The binder covers a surface of a Leotiomycetes cupin type-1 domain-containing protein where strands form a hydrophobic, largely aromatic pocket. The surrounding loops offer a stretch rich in glycine and proline, a tryptophan and a few charged side chains.

Target sequence: MASATQLHLARKLVVSNLPLPANLASSSTAEPAVEVLEEHINPVSILDGQGARSSIFTHRAVPTSNAGSGKIELADVPGAGIVLPNGVNVYHFDMAPGYYCPIHRTTSTDYMTVLTGEVVLLTPGAAFDPATGTGEIVKTLCKPGDVVVQRGTLHGWVNSTPNWIRLQCVVLDTEPVTTNLEGSDAVHALPDVWDVKLA

Starting minibinder, 85 residues: SAELEAKIREIVAGLLPFAEEVAADPGLSEAEKKARIMARLRETAASIPDPSLREAFEEFVEVMGEYPSPYDGLQRYMNYPQGYI

Folding the sequences together gives this model.
């Protein structure tokens, strides 16, 4: 039942084509057998017990490779929270009660699905200045089944509930993020930002 | 391992001021910035006497080379354990 995160342990099922038997190579319609490899997802405690991360799958690039079977050796993603250039990183992220993720930006497109519990998404409102931490912060409540498509914005999270929450994160590398200057075709670069301090 | 990861983080922390100075230099093209940062990373890897740490750092350097800007890769690495999502 409960793990280090007090959330239910899940399975990862990796479904792969097995080699086609040589005696079927002449058949235009032959199909290989399919392997369903079951593993338990084991959350790894981080942030002094305030979070946990479970690696699910990584890809060095899109298009991906579906070659091979058995236990697939995954590309290493240093630090395990971002994505390789041109790649995809899929993981669970669990947040303890009261956890606050500081506002930040990465150059990625993230599909953040709420699997368990509720979490508040924090985004800049009008006239926000990350250098001074002044301006409006907009709060959006996200519930189980909700999907946040994070498109390279400043954002943060807070779990203000008494329960652990779980997100599934599918993170894709993206082109450098830009926005237009208002009333112009000129573009403004929006680089990675870490640990925005709020006034 | 946790011990190797901590040592890699220490090495990267020492390299960030150089990488930042190169990344901010308006006289360098993006290709020149990358070449200089990668040269320093490879030079640093070559200077590591412990074979296990050297091999781990060489793998880290290869990943940084996949970034258009290795400075961005270094910054992301230093922030990863903080659980940003």
């Amino acid at each position: 039942m409960a793990s280090a995160t007090q959330l239910h342990l899940a399975r990862k099922l990796v479904v792969s084509n097995l080699p086609l038997p040589a005696n079927l190579a002449s058949s235009s319609t032959a199909e290989p057998a399919v392997e369903v490899l079951e593993e338990h997802i084991n959350p790894v405690s981080i942030l002094d017990g305030q979070g946990a991360r479970s690696s699910i799958f990584t890809h060095r690039a899109v298009p991906t490779s579906n070659a091979g079977s058995g236990k697939i050796e995954l590309a290493d993603v240093p630090g395990a929270g971002i994505v390789l250039p041109n790649g995809v990183n899929v993981y669970h992220f669990d947040m303890a009660p009261g956890y606050y993720c500081p506002i930040h930006r990465t150059t990625s497109t993230d599909y953040m699905t709420v699997l368990t519990g509720e979490v508040v998404l924090l985004t800049p409102g009008a006239a926000f200045d990350p250098a001074t931490g002044t301006g409006e912060i907009v709060k959006t409540l996200c519930k189980p089944g909700d999907v946040v498509v994070q498109r390279g914005t400043l954002h943060g999270w807070v779990n203000s509930t008494p329960n652990w929450i779980r997100l599934q994160c599918v993170v894709l590398d993206t082109e450098p993020v830009t926005t237009n200057l208002e009333g112009s075709d000129a573009v403004h670069a929006l680089p990675d930002v870490w640990d925005v301090k709020l006034a | 391992s946790a011990e190797l990861e901590a040592k890699i983080r220490e090495i990267v922390a020492g390299l960030l001021p150089f990488a930042e100075e190169v990344a901010a230099d308006p006289g360098l093209s993006e290709a020149e910035k990358k070449a200089r940062i990668m040269a320093r990373l490879r030079e640093t890897a070559a200077s590591i006497p412990d074979p296990s740490l050297r091999e781990a750092f060489e793998e880290f350097v290869e990943v940084m080379g996949e970034y258009p800007s290795p400075y961005d890769g270094l910054q992301r690495y230093m922030n990863y354990p903080q659980g940003y999502i």

The binder's last residue, I85, sits in the pocket, with its neighbor Y84 against the adjoining loops. Helix 3 lies along target P78 and P85, while helix 4 reaches from target P78 and I82 across to D192 and W194. All structures and binding effects here are computed estimates, untested by experiment. Each variant is compared with the working design, the best one up to that point.

## Variant 1

The binder carrying R to L at position 76, Y to L at 77 and N to H at 79 is predicted to underperform the starting design. In the original helix 4, R76 pairs with target D192 and hydrogen-bonds to the target's T107 backbone, while positions 77 and 79 lie against target P78 and W194. The variant cannot be placed reliably, and no single substitution can be blamed.

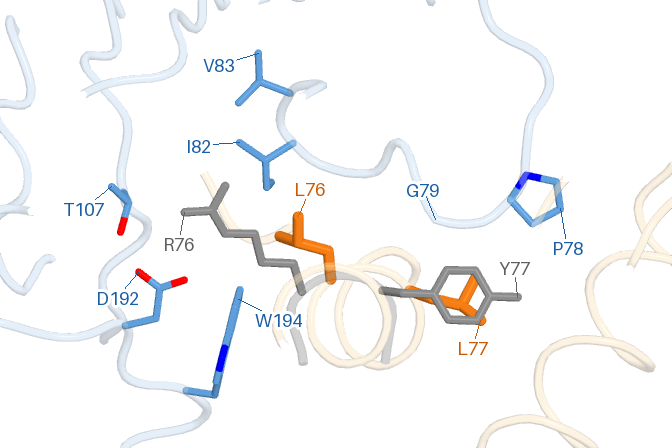
R to L at 76 and Y to L at 77 near target P78, T107 and D192, with old side chains gray, new ones orange and target residues blue. Only one of the repeated predictions is pictured each time, with dashes for its possible hydrogen bonds; the discussion ignores those that don't recur across predictions.

## Variant 2

Here is what Y to V at position 84 does: it lowers predicted affinity. Binder Y84 rests against target P102, H104 and W194. Valine is probably too short to span these rings, though the model leaves its placement unsettled.

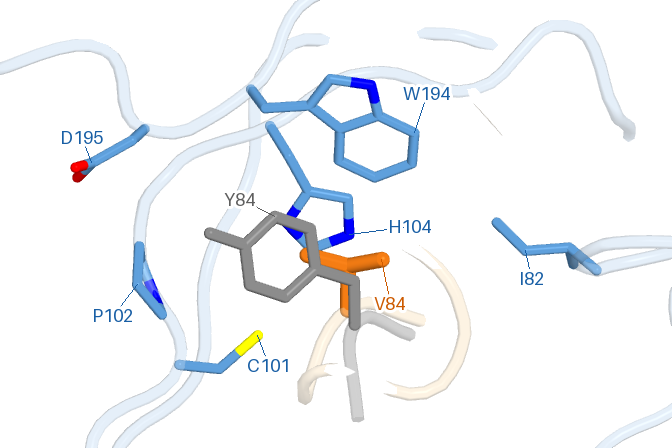
Y to V at 84, beside target P102, H104 and W194.

## Variant 3

With A to S at position 2, N to Q at 79 and I to N at 85, the binder's modeled hold is weaker. Binder A2 has no lasting target contact, N79 touches target W194, and I85 nestles among target Y91, F93, M95, M112 and W157. A polar amide plausibly suits that greasy pocket poorly, but the substitution is not isolated and the variant's binding geometry is uncertain.

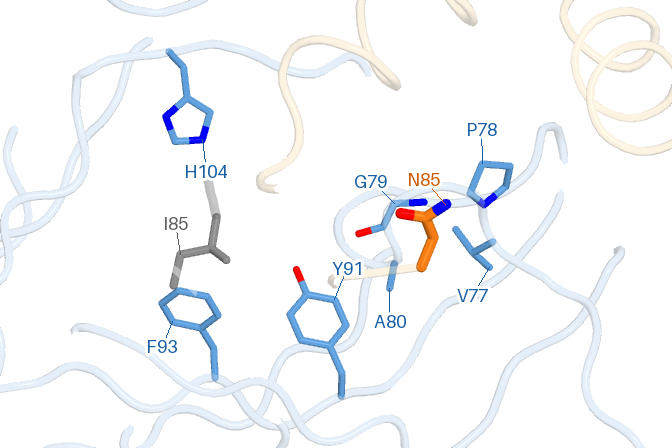
I to N at 85, overlaid on the earlier pose near target Y91, F93 and H104.

## Variant 4

The computed outcome of Q to Y at position 75, R to P at 76 and N to I at 79 is a much less stable complex. Binder Q75 has no steady contact, but the other substitutions replace side chains engaging target D192 and W194. Proline may also distort helix 4, although no dependable structure confirms this.

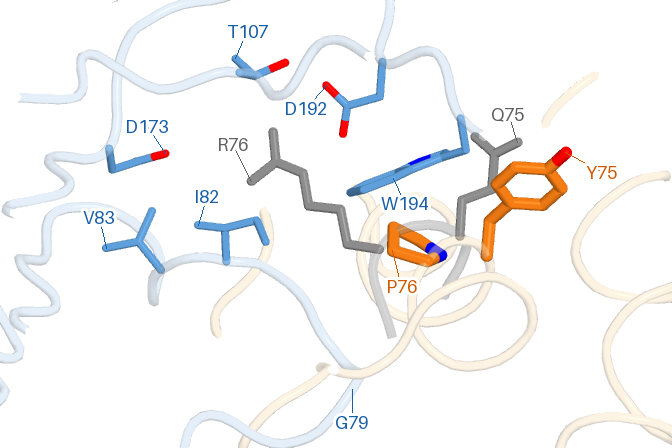
R to P at 76 and Q to Y at 75, near target T107, D192 and W194.

## Variant 5

Substituting F to I at position 60, Y to H at 77 and Y to L at 84 compromises predicted affinity. Binder F60 and Y77 both cover target P78, and binder Y84 covers target P102. Large aromatic faces pack well against proline, so shrinking them may cost contact, but the new arrangement is unresolved and the effects cannot be separated.

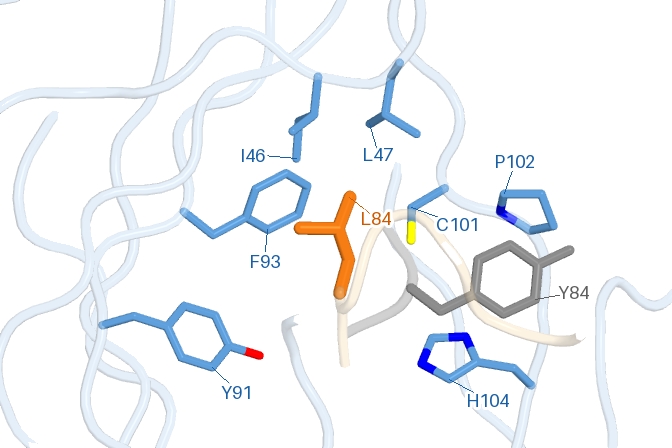
Y to L at 84, with target C101, P102 and H104.

## Variant 6

Carrying I to H at position 85 alone, the binder is expected to bind less well than the working design. Besides filling the pocket, binder I85 hydrogen-bonds through its backbone to target H104, H155 and W157. A flat, polar imidazole may fit poorly and unsettle those bonds, though modeling gives no trustworthy placement.

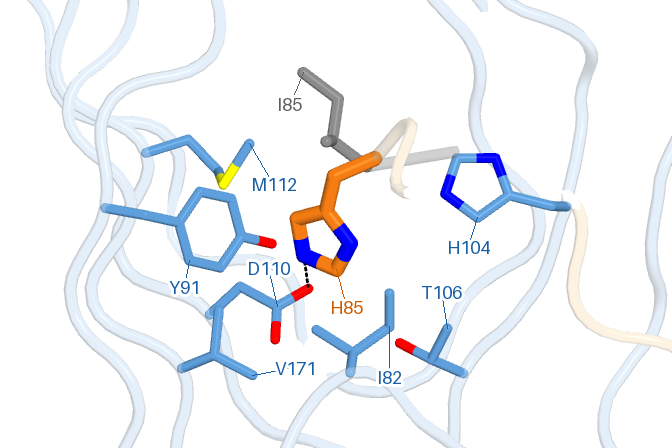
I to H at 85, among target Y91, H104 and M112.

## Variant 7

Changing Y to I at position 67 lowers computed affinity. Binder Y67, in the loop after helix 3, leans on target P85. Isoleucine keeps the hydrophobicity but lacks the ring and hydroxyl; either could matter, and the variant's own contacts are uncertain.

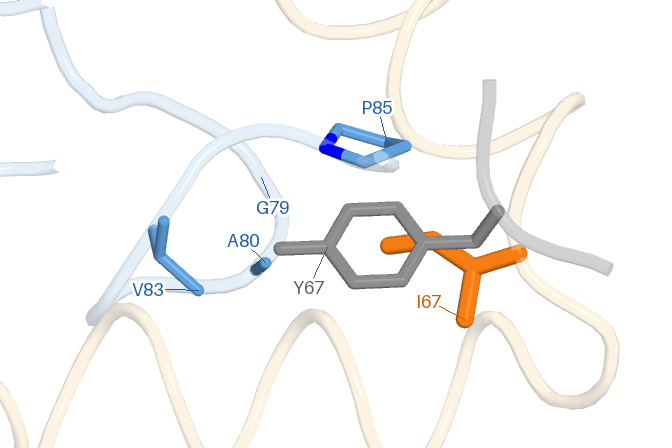
Y to I at 67, beside target V83 and P85.

## Variant 8

In the variant with Y to P at position 80, the predicted hold is weaker. Binder Y80 lies across the target loop from G79 to I82, whose small residues let a ring approach closely. Proline removes that cover and probably strains helix 4. No clear binding mode emerges, and the starting sequence remains the working design.

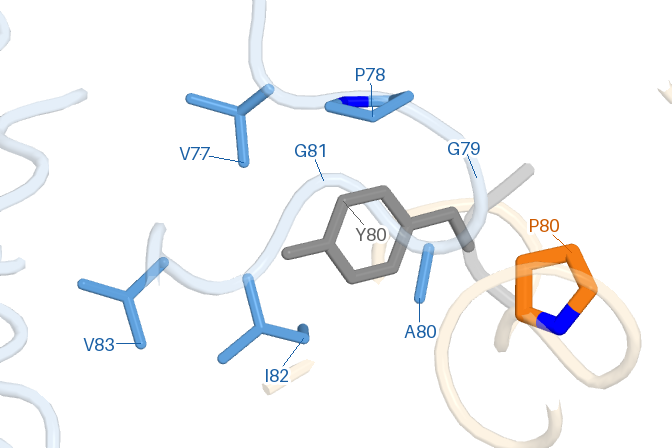
Y to P at 80, along target G79, A80, G81 and I82.

## Variant 9

The modeled outcome of Q to L at position 82 is a more stable complex. Glutamine only grazes target L47, and leucine grazes target L47 and Y99, so direct contact explains little. Elsewhere, binder Y67 gains a hydrogen bond to the target's V83 backbone and binder Q75 meets target W194, although binder D72 nears the like charge of target D192. Leucine may favor the helix and improve its seating. L82 is carried forward.

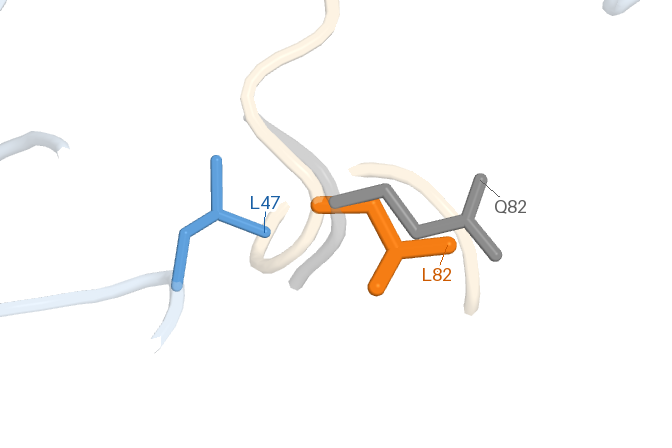
Q to L at 82, near target L47.

## Variant 10

The substitution of R to Y at position 76 boosts predicted affinity. In the working design, arginine packs against target I82 and W194 and forms salt bridges with target D173 and D192. Tyrosine extends that packing to target V83 and T106 and hydrogen-bonds to D192 and the T107 backbone. Binder Y80 also reaches target Y91. Broad packing with a polar tip apparently outweighs the lost charge pairs, and Y76 is kept.

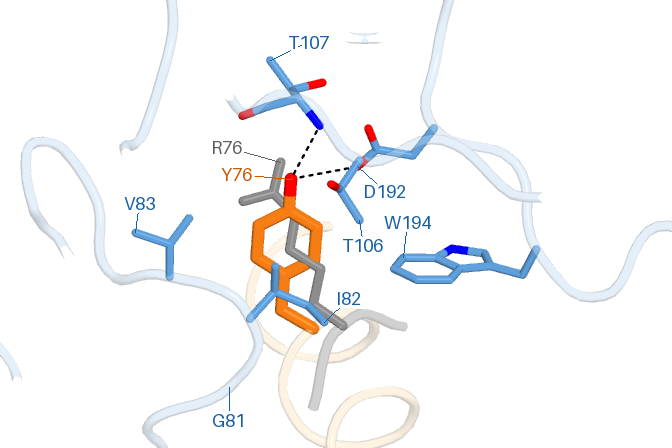
R to Y at 76, among target I82, T106, T107, D192 and W194.

## Variant 11

The binder carrying Q to M at position 75, Y to Q at 80 and P to A at 81 roughly matches the working design in predicted binding. Position 75 stays on target W194, and position 81 remains peripheral. Binder Q80 still touches target R53 and G81 but gives up packing on I82 and Y91 and hydrogen bonds to R53 and N89. The helix-friendly methionine and alanine may offset those losses. The working design stays as it is.

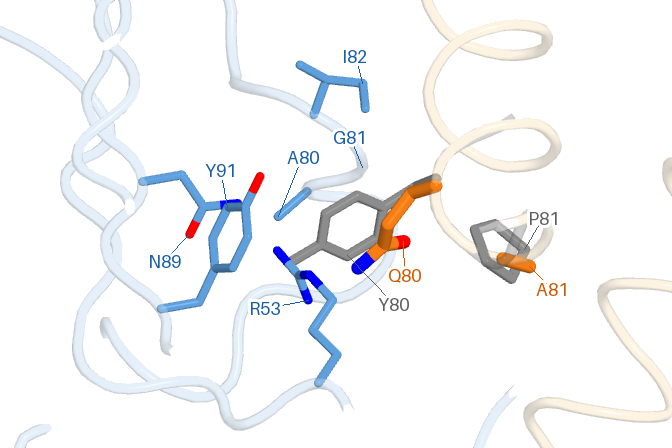
Y to Q at 80 and P to A at 81, near target R53, G81 and N89.

## Variant 12

On its own, Y to Q at position 80 sharply lowers predicted affinity. The ring spanning target R53, G81, I82 and Y91 is gone, and the binder finds no convincing placement. The contrast with variant 11 suggests that binder M75, A81 or both cushion this loss. Y80 stays.

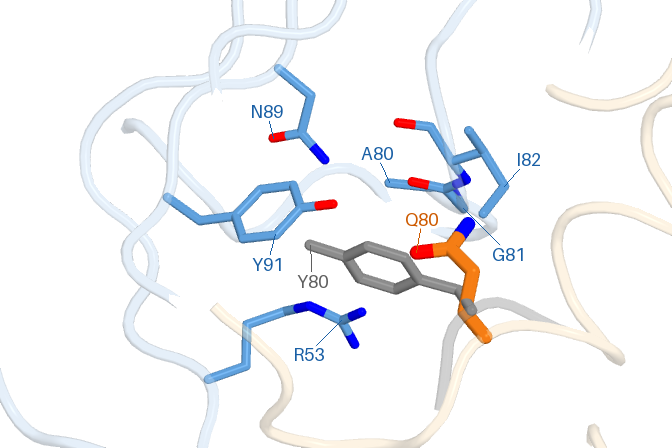
Y to Q at 80, overlaid on the earlier pose beside target R53, I82 and Y91.

## Variant 13

With D to R at position 72, Q to M at 75 and P to A at 81, the modeled hold is stronger. Binder R72 turns a like-charge encounter with target D192 into a salt bridge and hydrogen-bonds to target T107, while binder Y76 loses its bond to that aspartate. Position 75 keeps target W194, and position 81 only brushes target R53. The charge reversal is a plausible contributor but is not tested alone. All three substitutions enter the working design.

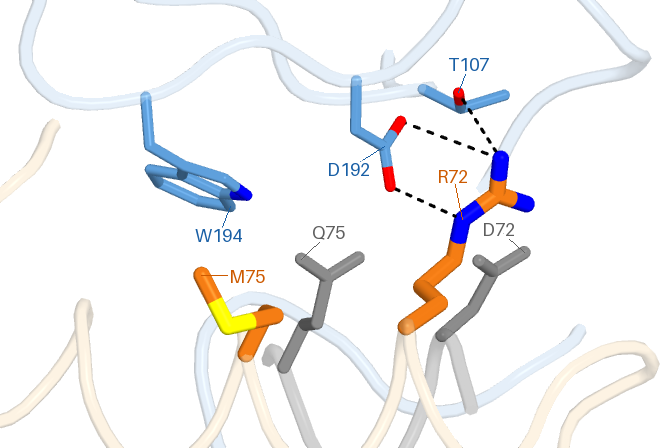
D to R at 72 and Q to M at 75, with target T107, D192 and W194.

## Variant 14

The predicted outcome of Y to M at position 67 is a greatly destabilized complex. Methionine still touches target P85 but cannot supply tyrosine's hydrogen bond to the target's V83 backbone. Binder E66 also loses target R60 and P85, and binder R72 loses its bond to target T107. Together with variant 7, this suggests that tyrosine positions this edge in a way that hydrophobic bulk alone does not.

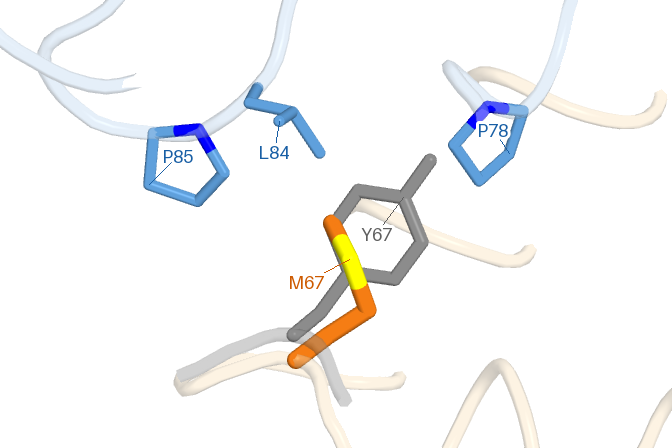
Y to M at 67 near target L84 and P85, with the old binder overlaid on the new pose.

## Variant 15

Substituting E to R at position 66, M to R at 75 and N to D at 79 compromises computed affinity. Binder R66 faces target R60 with a like charge where glutamate forms a salt bridge. Positions 75 and 79 still touch target W194, but binder Y84 slips off it. Repulsion is a reasonable suspect, though any of the three could contribute, and none is kept.

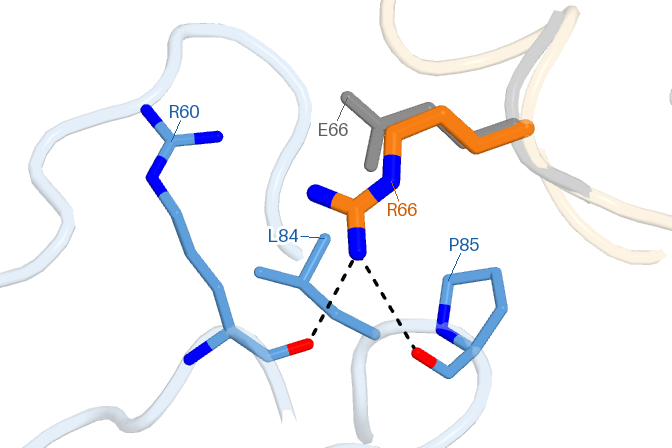
E to R at 66, beside target R60 and P85.

## Variant 16

Carrying Y to Q at position 80, now alongside R72, M75 and A81, the binder is predicted to bind about as well as the working design. Glutamine loses target I82, N89 and Y91, but retains packing on R53 and G81 and hydrogen-bonds to the G81 backbone. Both variants that tolerate it contain binder M75 and A81, which again suggests a dependence on context. The working design retains Y80.

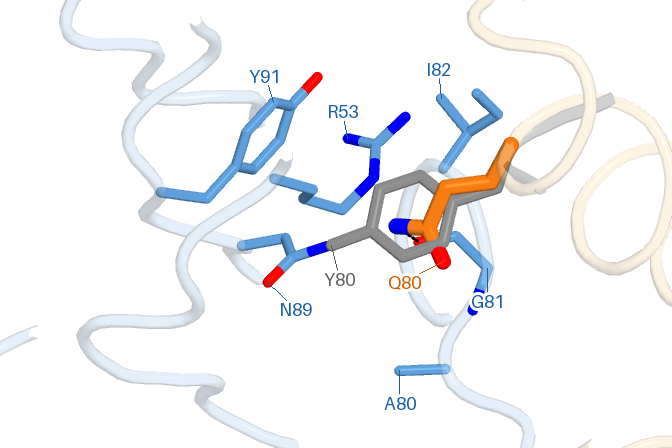
Y to Q at 80, with target R53, G81, N89 and Y91.

## Variant 17

Here is what E to P at position 59, F to L at 60 and N to D at 79 do: they lower predicted affinity steeply. Binder P59 still touches target P78 but may bend helix 3, and position 60 loses target G79. Binder D79 gains contact with target I82 and T106 and a hydrogen bond to W194, yet sits near the negative D192. Binder Y76 also leaves target W194. These possible costs cannot be disentangled, and the variant is dropped.

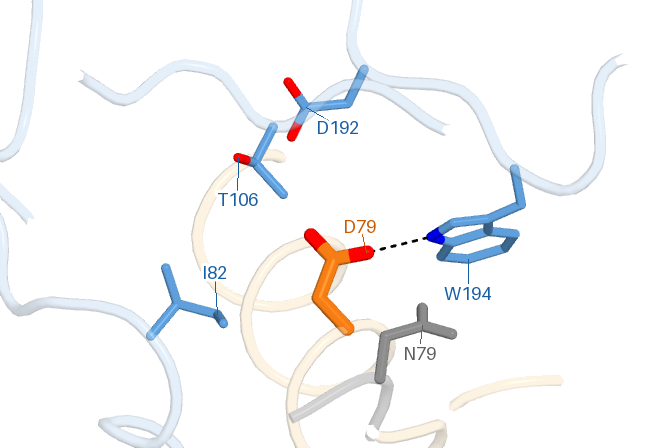
N to D at 79, among target I82, T106, D192 and W194.

## What the target wants

The best design overall is variant 13, predicted to bind far better than the start. It carries D to R at position 72, Q to M at 75, R to Y at 76, P to A at 81 and Q to L at 82, all in helix 4.

Final sequence: SAELEAKIREIVAGLLPFAEEVAADPGLSEAEKKARIMARLRETAASIPDPSLREAFEEFVEVMGEYPSPYRGLMYYMNYALGYI

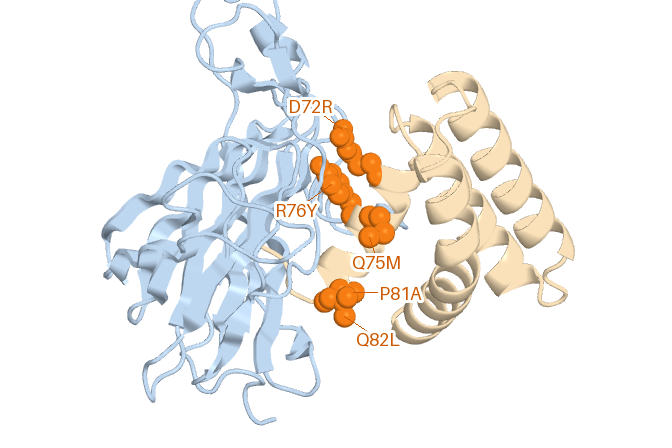
The final complex, with the target pale blue, the binder pale orange and side chains differing from the start as orange spheres.

The predictions favor a binder ending in a hydrophobic I85 in the strand pocket, preceded by an aromatic Y84 against target P102, H104 and W194. They favor tyrosine at binder positions 67 and 76, each combining ring packing with a hydrogen bond to the target backbone. Tyrosine is also the safer choice at 80, where glutamine is tolerated only in variants with M75 and A81. Leucine is preferred to glutamine at 82, despite scant contact.

On evidence from combined substitutions, the models also favor complementary charges: an acid at binder 66 facing target R60, and a base at binder 72 facing target D192. They disfavor polar replacements at binder 85 and aliphatic ones at 67 or 84, proline at 80 and, less certainly, proline at 59 or 76 and aspartate at 79.